A nanobody against the sulfur carrier protein ThiS

The surface that the nanobody covered on ThiS, a sulfur carrier protein from Shewanella, was formed by a short helix, the loop following it and the neighbouring strands. Every structure and effect on binding described here came from computation, and is best read as a plausible estimate rather than a measurement.

Target sequence: MPQIDSHSQITLQLNGVEQIVRANLNLAELLILCDLPTQSVAIVVNDSVVPRSRWMHAVCQADDNITVFSAVAGG

Starting nanobody: EVQLVESGGGLVQAGGSLRLFCAASGFTFSDYYFAWLRQAPGKRREWVAYINKSGQTLYADSVRDRFTISRDNAKNTVSLQMNSLKPEDTAIYFCAATSRPPLDLLVNDDDFDHWGQGTQVTVSS

Here is the predicted structure of the unmutated complex.
């Protein structure tokens, strides 16, 4: 692989759109970077729900399929 | 027109502190995302700190816990407090702004619509 700068990149899908982001980005950081709501949302990665308590530890991987959507309060 | 003007750079001893300021004009400040980036001699420009419209922040690993980005929407300023400075922090520091989320912070000018001219920070050992 050719040498790249001090940061590596990965490609993933976010809400159906391909995005290029830095490697080692966790889900909490992704929300901040995109200015997405951190309240009243759910995150699904590759068809698995990732609970909020794990967002800071769930590192994005190349080719992840990530969906962020409103979590309807009380249904 | 849109302007970003950096200030506060200078020469400082290792272990010291500096505070950079970025004065913004010509756009609705609260609708913008801001970052500080830096370019050391012979290196590509690299992201240092980012602040979104809501005031939430991200930092490069090399500066985490030493640098703090903040914004003052009333004064249209972004600042970077730099503590515990190291010679490796020597660089030209740029303020950058965009109205859209900068999804690829590794890249380049493509993520940011507006750039300041830069301010030199030199950290002597």

Residues were numbered sequentially along each chain, not by an antibody scheme. At the start, binder Y33 in CDR1 and N52 and S54 in CDR2 were hydrogen-bonded to target D35. Binder Y50, Q56 and L58 lay on the target helix around I32 and L33, while CDR3 reached target Q9, Q19, R22, L33 and C34. Each design was made from, and compared with, the best so far, called the working design. Changes, always in the binder, were kept only when the prediction improved.

Y50F/N52D/L105F decreased predicted affinity. No reliable complex was obtained, so the new contacts were unknown. Binder Y50 had donated a hydrogen bond to the backbone of target L33, on which binder L105 also rested, and binder N52 had bonded to target D35 and the I32 backbone. Losing the hydroxyl or placing an acid beside D35 could each have been costly.

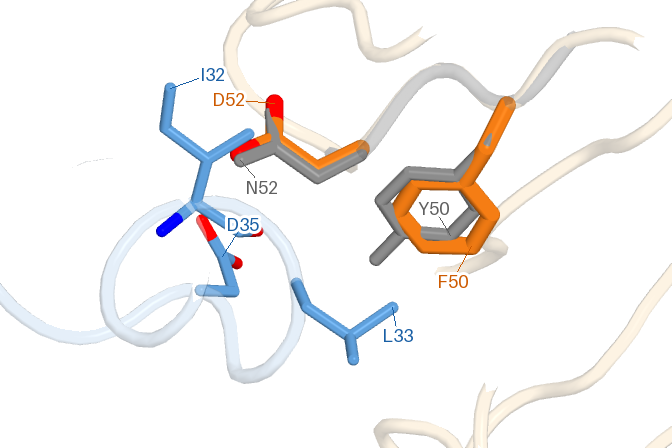
N52D and Y50F laid onto the earlier pose near target I32, L33 and D35, with old side chains gray, new ones orange and target residues blue. Only one of the repeated predictions is pictured each time, with dashes for its possible hydrogen bonds; some don't hold up in repeat predictions, and the text doesn't count them.

Y33R/V107S outperformed the starting nanobody in silico and became the working design. Binder R33 formed a salt bridge with target D35 in place of the tyrosine's hydrogen bond, whereas S107 gave up the valine's contact with target Q9. The pose shifted, adding hydrogen bonds from the binder K53 backbone to target D35 and from binder Q56 to target T38. Charge pairing was a likely benefit, although the two changes were not separated.

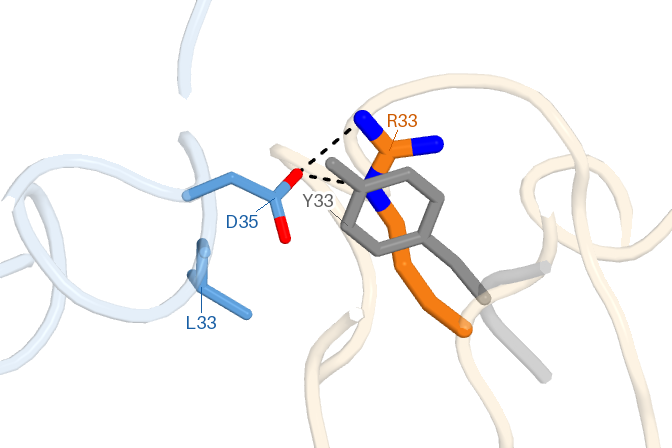
Y33R with target L33 and D35.

With Y50L/T57I, predicted affinity was essentially unchanged, and the working design stood. Binder L50 still touched target L33 but no longer I32, and binder position 57 only grazed I32 as either residue. An aromatic ring at position 50 therefore seemed dispensable, at least in this pairing.

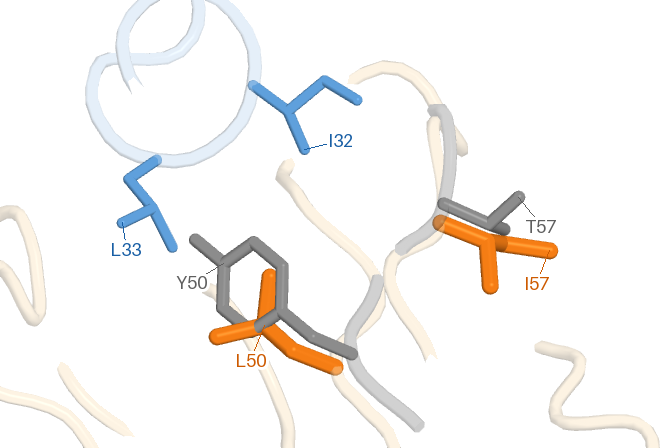
Y50L and T57I beside target I32 and L33.

R33F/L106V was expected to reduce affinity. Binder F33 lay against target D35 but could not form the salt bridge, and the binder K53 backbone lost its bond to that acid. V106 touched target R22 as the leucine had, yet the backbone hydrogen bond between binder L103 and R22 disappeared. Either site could have been responsible.

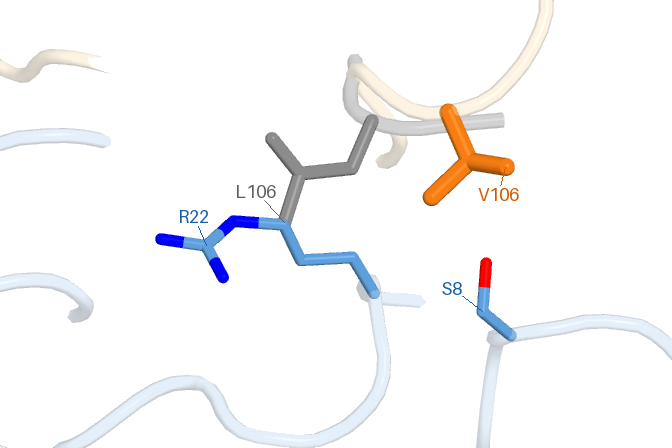
L106V near target S8 and R22, with the old binder laid onto the new pose.

R33G/D104P underperformed in silico. Glycine left binder position 33 without a steady contact, and the pose moved. Binder P104 kept a hydrogen bond to target Q9, through its backbone, and added packing against target I20 and V21, but this apparently did not make up for the losses around target D35.

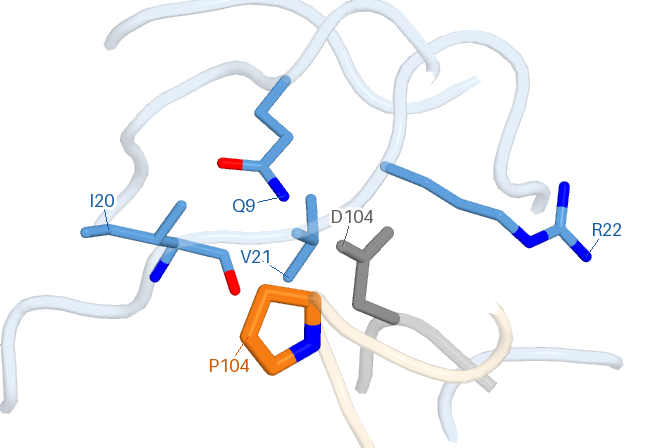
D104P with target Q9, I20, V21 and R22.

For N52L/K53H, predicted affinity decreased sharply, and the binder could not be placed with confidence. Binder N52 had bonded to the backbone of target I32, and binder K53 had lain against target D35. Leucine cannot make an amide's hydrogen bonds, which offered one explanation, although the histidine may also have contributed.

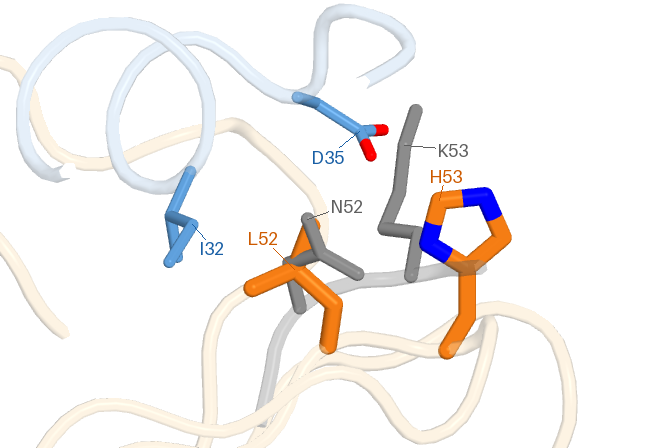
N52L and K53H near target I32 and D35.

Q56Y/S107D was expected to reduce affinity. Binder Y56 stayed against target I32 but lost the glutamine's hydrogen bond to target T38. Position 107 had no steady partner before or after, while the backbone bond between binder L103 and target R22 was lost. The missing polar contacts were a plausible cause.

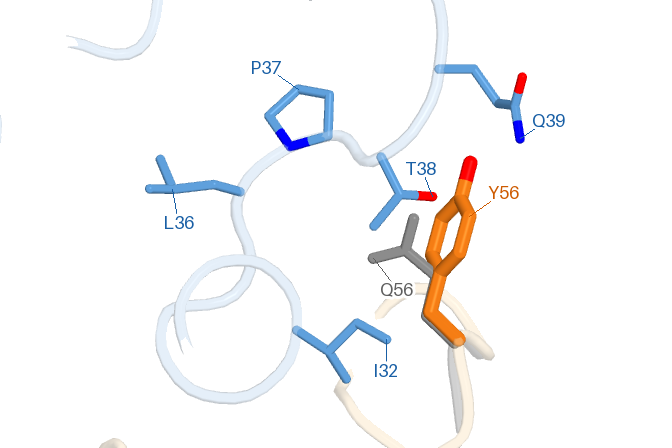
Q56Y among target I32, L36, P37, T38 and Q39.

The Q56T/D104Y design underperformed the working design in silico. Binder T56 touched target I32 but was presumably too short to reach T38. Binder Y104 exchanged the aspartate's hydrogen bond with target Q9 for packing on I20, so each change gave up a polar interaction.

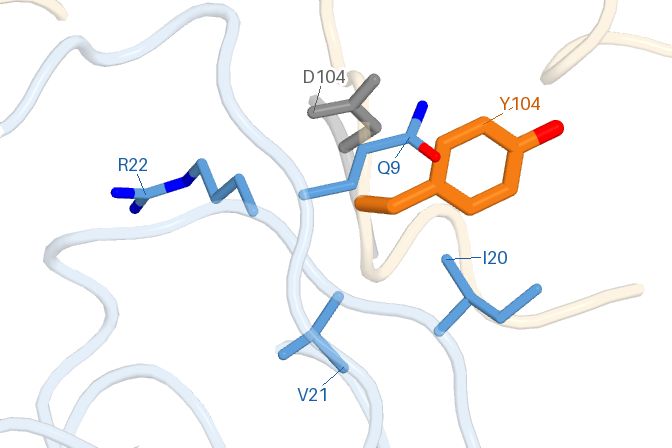
D104Y beside target Q9, I20, V21 and R22.

Y50W/L103S brought a large decrease in predicted affinity and left no trustworthy pose. Binder L103 had rested on target Q19 and V21 while its backbone paired with that of target R22. Serine would remove much of this nonpolar bulk, and tryptophan at binder position 50 might have crowded target I32 and L33.

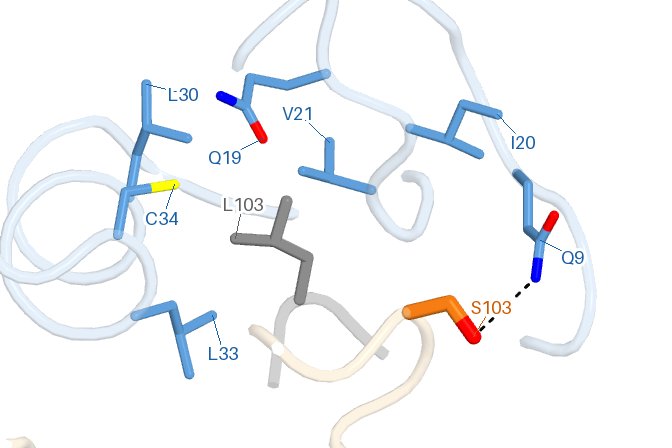
L103S with target Q9, Q19, I20, V21, L30, L33 and C34.

T98A/D104L/D111V increased predicted affinity, and all three changes entered the working design. Binder L104 traded the hydrogen bond to target Q9 for packing against I20 and V21, nonpolar strand residues that suit a leucine better than a carboxylate. Binder positions 98 and 111 had no steady target contact in either form. L104 was thus the most visible explanation, though indirect effects of the other two remained possible.

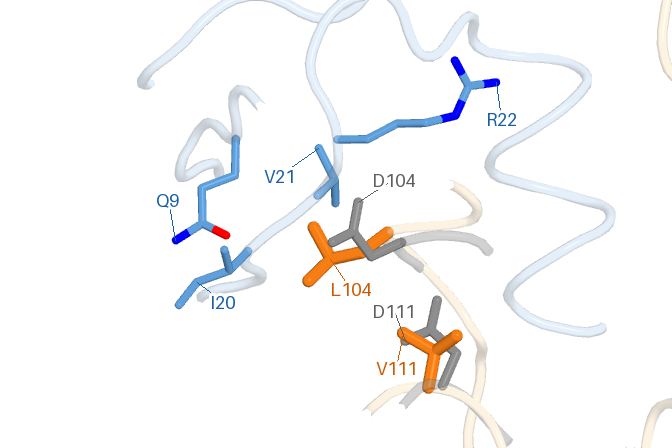
D104L and D111V with target Q9, I20, V21 and R22.

P101Y/L103R/L104F underperformed severely in silico. Binder Y101 kept the proline's contact with target C34 and bonded to Q19, but R103 only brushed the target strand and lost the backbone bond to R22. Binder F104 reached target Q9 and R22 while leaving V21, and the pose shifted. A charged residue at the largely nonpolar site of L103 probably outweighed the added contacts.

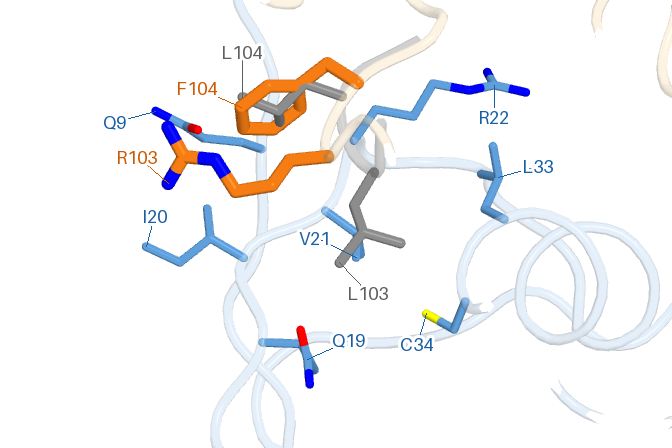
L103R and L104F near target Q9, Q19, I20, V21, R22, L33 and C34.

L103I/L105I/L106F was expected to reduce affinity greatly. Binder I105 and F106 retained contact with target L33 and R22, respectively, but I103 held only target Q19, losing V21, L33 and the R22 backbone bond. In the altered pose, binder K53 also left target D35. This suggested that shape mattered at position 103 as well as hydrophobicity, since isoleucine branches closer to the backbone than leucine.

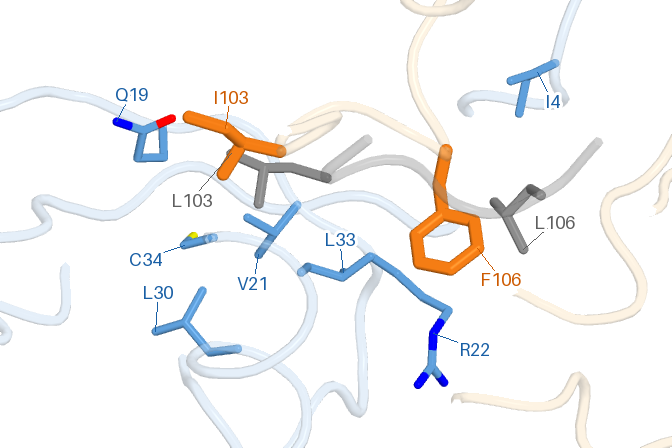
L103I and L106F with target I4, Q19, V21, R22, L30, L33 and C34.

With R33Y/Q56R/N108D, predicted affinity decreased. Restoring tyrosine at binder position 33 removed the salt bridge to target D35, and binder K53 lost its hold there too. R56 lay on target I32 without bonding to T38, and D108 found no steady partner. The losses at D35 echoed those seen with phenylalanine.

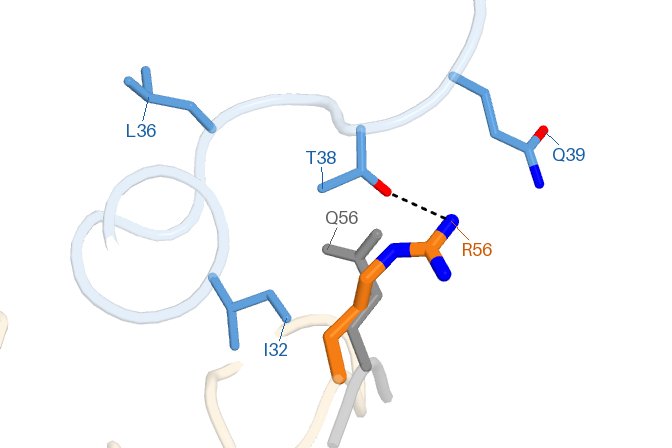
Q56R beside target I32, L36, T38 and Q39.

D31N/N108D was expected to enhance affinity and was carried into the working design. Binder D108 now touched target I4, where the asparagine had made no steady contact, and binder L105 gained packing on target L25. Binder position 31 remained without a steady partner. These modest additions did not clearly explain the gain or show which change produced it.

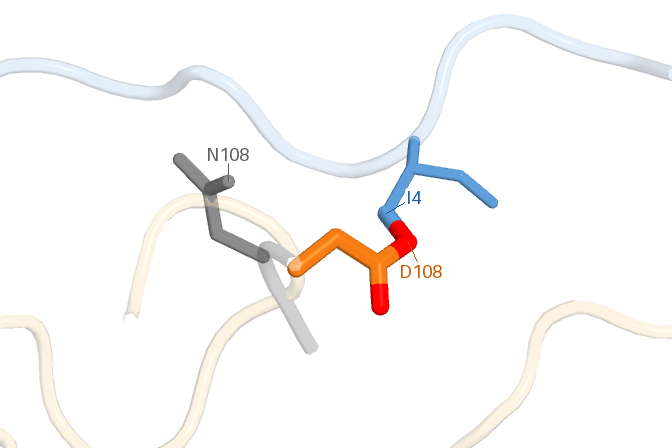
N108D with target I4.

K53R/L103V/D109S decreased predicted affinity steeply. Binder R53 gained a salt bridge to target D35 but lost the backbone bond to it. V103 lay against target V21, L33 and C34, giving up Q19 and the R22 backbone bond, while S109 lost only glancing contacts. As with isoleucine, early branching at position 103 may have disturbed the pairing with the target strand.

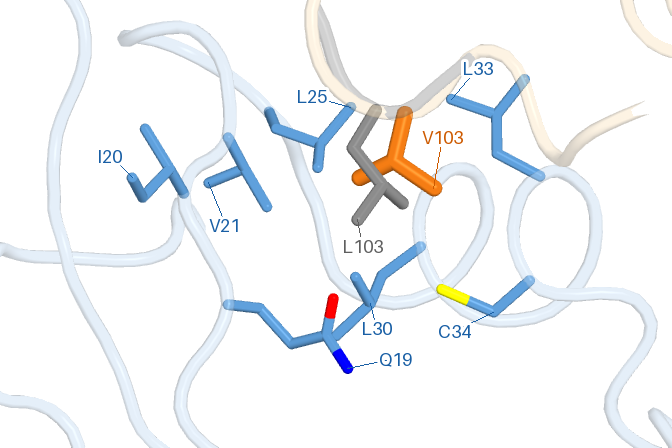
L103V among target Q19, I20, V21, L25, L30, L33 and C34.

R33F/T57A underperformed in silico. Binder position 57 scarcely met target I32 in either form, which pointed to the lost salt bridge between binder R33 and target D35. Binder N52 and S54 formed hydrogen bonds to the acid as the K53 backbone released it, but these neutral donors seemed an inadequate substitute.

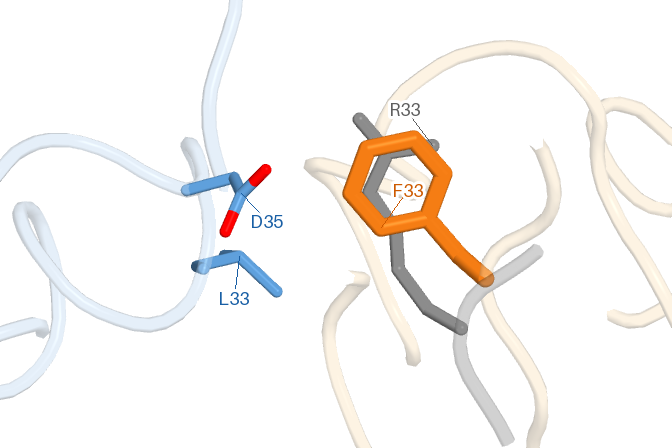
R33F near target L33 and D35.

For L104M/S107R, affinity was expected to fall. Binder M104 kept target Q9 and V21 but exchanged I20 for R22, and R107 reached the backbone of target S6 with a hydrogen bond that serine had not made. The loss of I20, or the cost of ordering two flexible side chains, may have exceeded that gain.

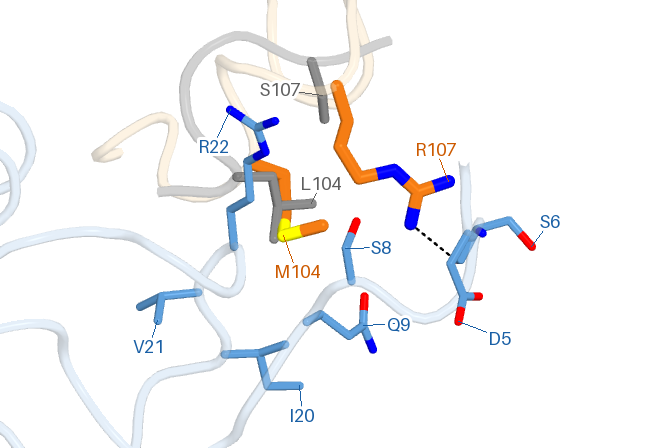
L104M and S107R with target D5, S6, S8, Q9, I20, V21 and R22.

Q56R/L104Y underperformed by a wide margin in silico. Binder R56 preserved the glutamine's contacts with target I32 and T38, whereas Y104 kept I20 but lost Q9 and V21. The pose moved, and binder L105 came away from target R22 and L25. A poor fit of the aromatic ring against the strand was the likelier cause.

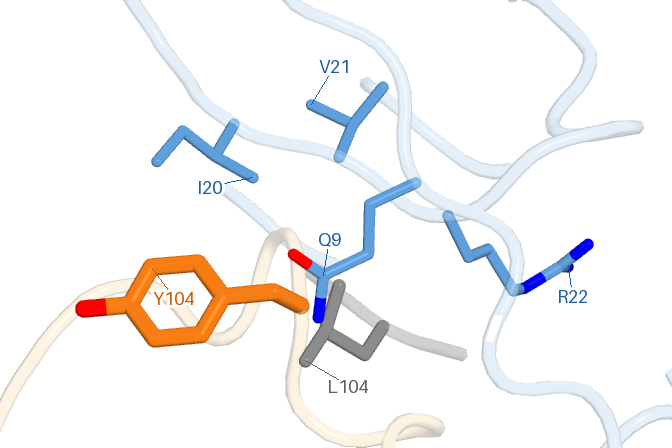
L104Y beside target Q9, I20, V21 and R22.

Y50D/D108R decreased predicted affinity drastically, and no dependable complex emerged. Aspartate put a charge where binder Y50 had covered the nonpolar target I32 and L33, while arginine reversed the charge of the residue touching target I4. Burying an acid against the helix was probably unfavorable, but its effect was not isolated.

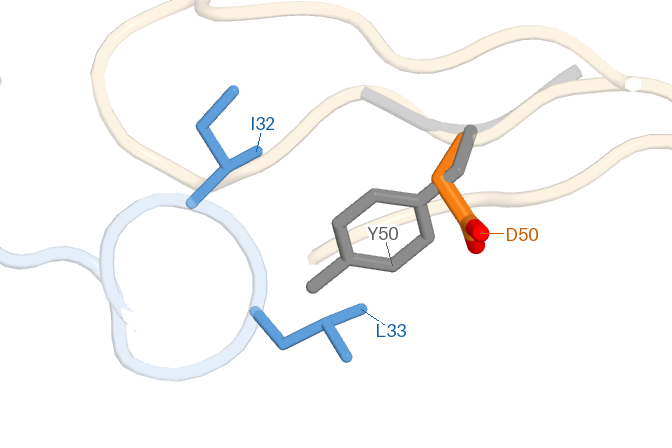
Y50D laid onto the earlier pose near target I32 and L33.

The best design overall carried D31N/Y33R/T98A/D104L/V107S/N108D/D111V. It far outperformed the starting nanobody in silico, and its interface was predicted with moderate confidence.

Final sequence: EVQLVESGGGLVQAGGSLRLFCAASGFTFSNYRFAWLRQAPGKRREWVAYINKSGQTLYADSVRDRFTISRDNAKNTVSLQMNSLKPEDTAIYFCAAASRPPLLLLSDDDVFDHWGQGTQVTVSS

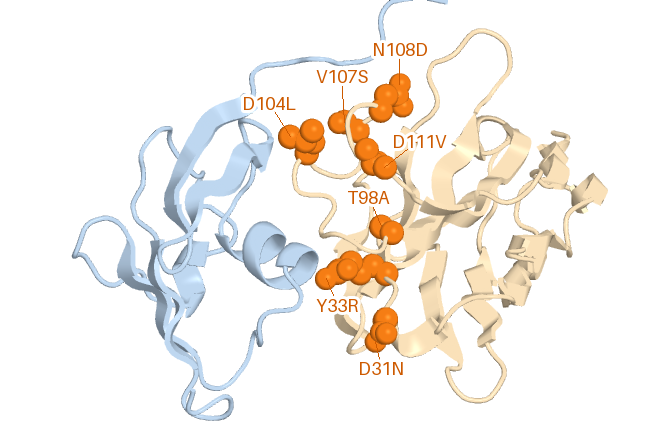
The whole final complex, with the target pale blue, the binder pale orange and side chains that differ from the start as orange spheres.

Taken together, the predictions favored a binder that engaged three parts of ThiS. At target D35 they favored arginine at binder position 33, supported by N52 and the backbone of K53; every design that replaced this arginine with an aromatic residue or glycine underperformed. Over target I32 and L33 they favored hydrophobic cover from binder position 50, where tyrosine or leucine served, alongside the unvaried L58 and with Q56 reaching target T38. Along the target strand from Q19 to R22 they favored leucines at binder positions 103 and 104, the former paired with the R22 backbone.

Because changes came in groups, the residues to avoid could only be inferred. The predictions argued against aspartate or tryptophan at binder position 50, aspartate or leucine at 52, replacement of Q56, and aromatic residues at 104. Above all, they favored leaving binder L103 in place, since every design that altered it, even to isoleucine or valine, showed a large decrease in predicted affinity.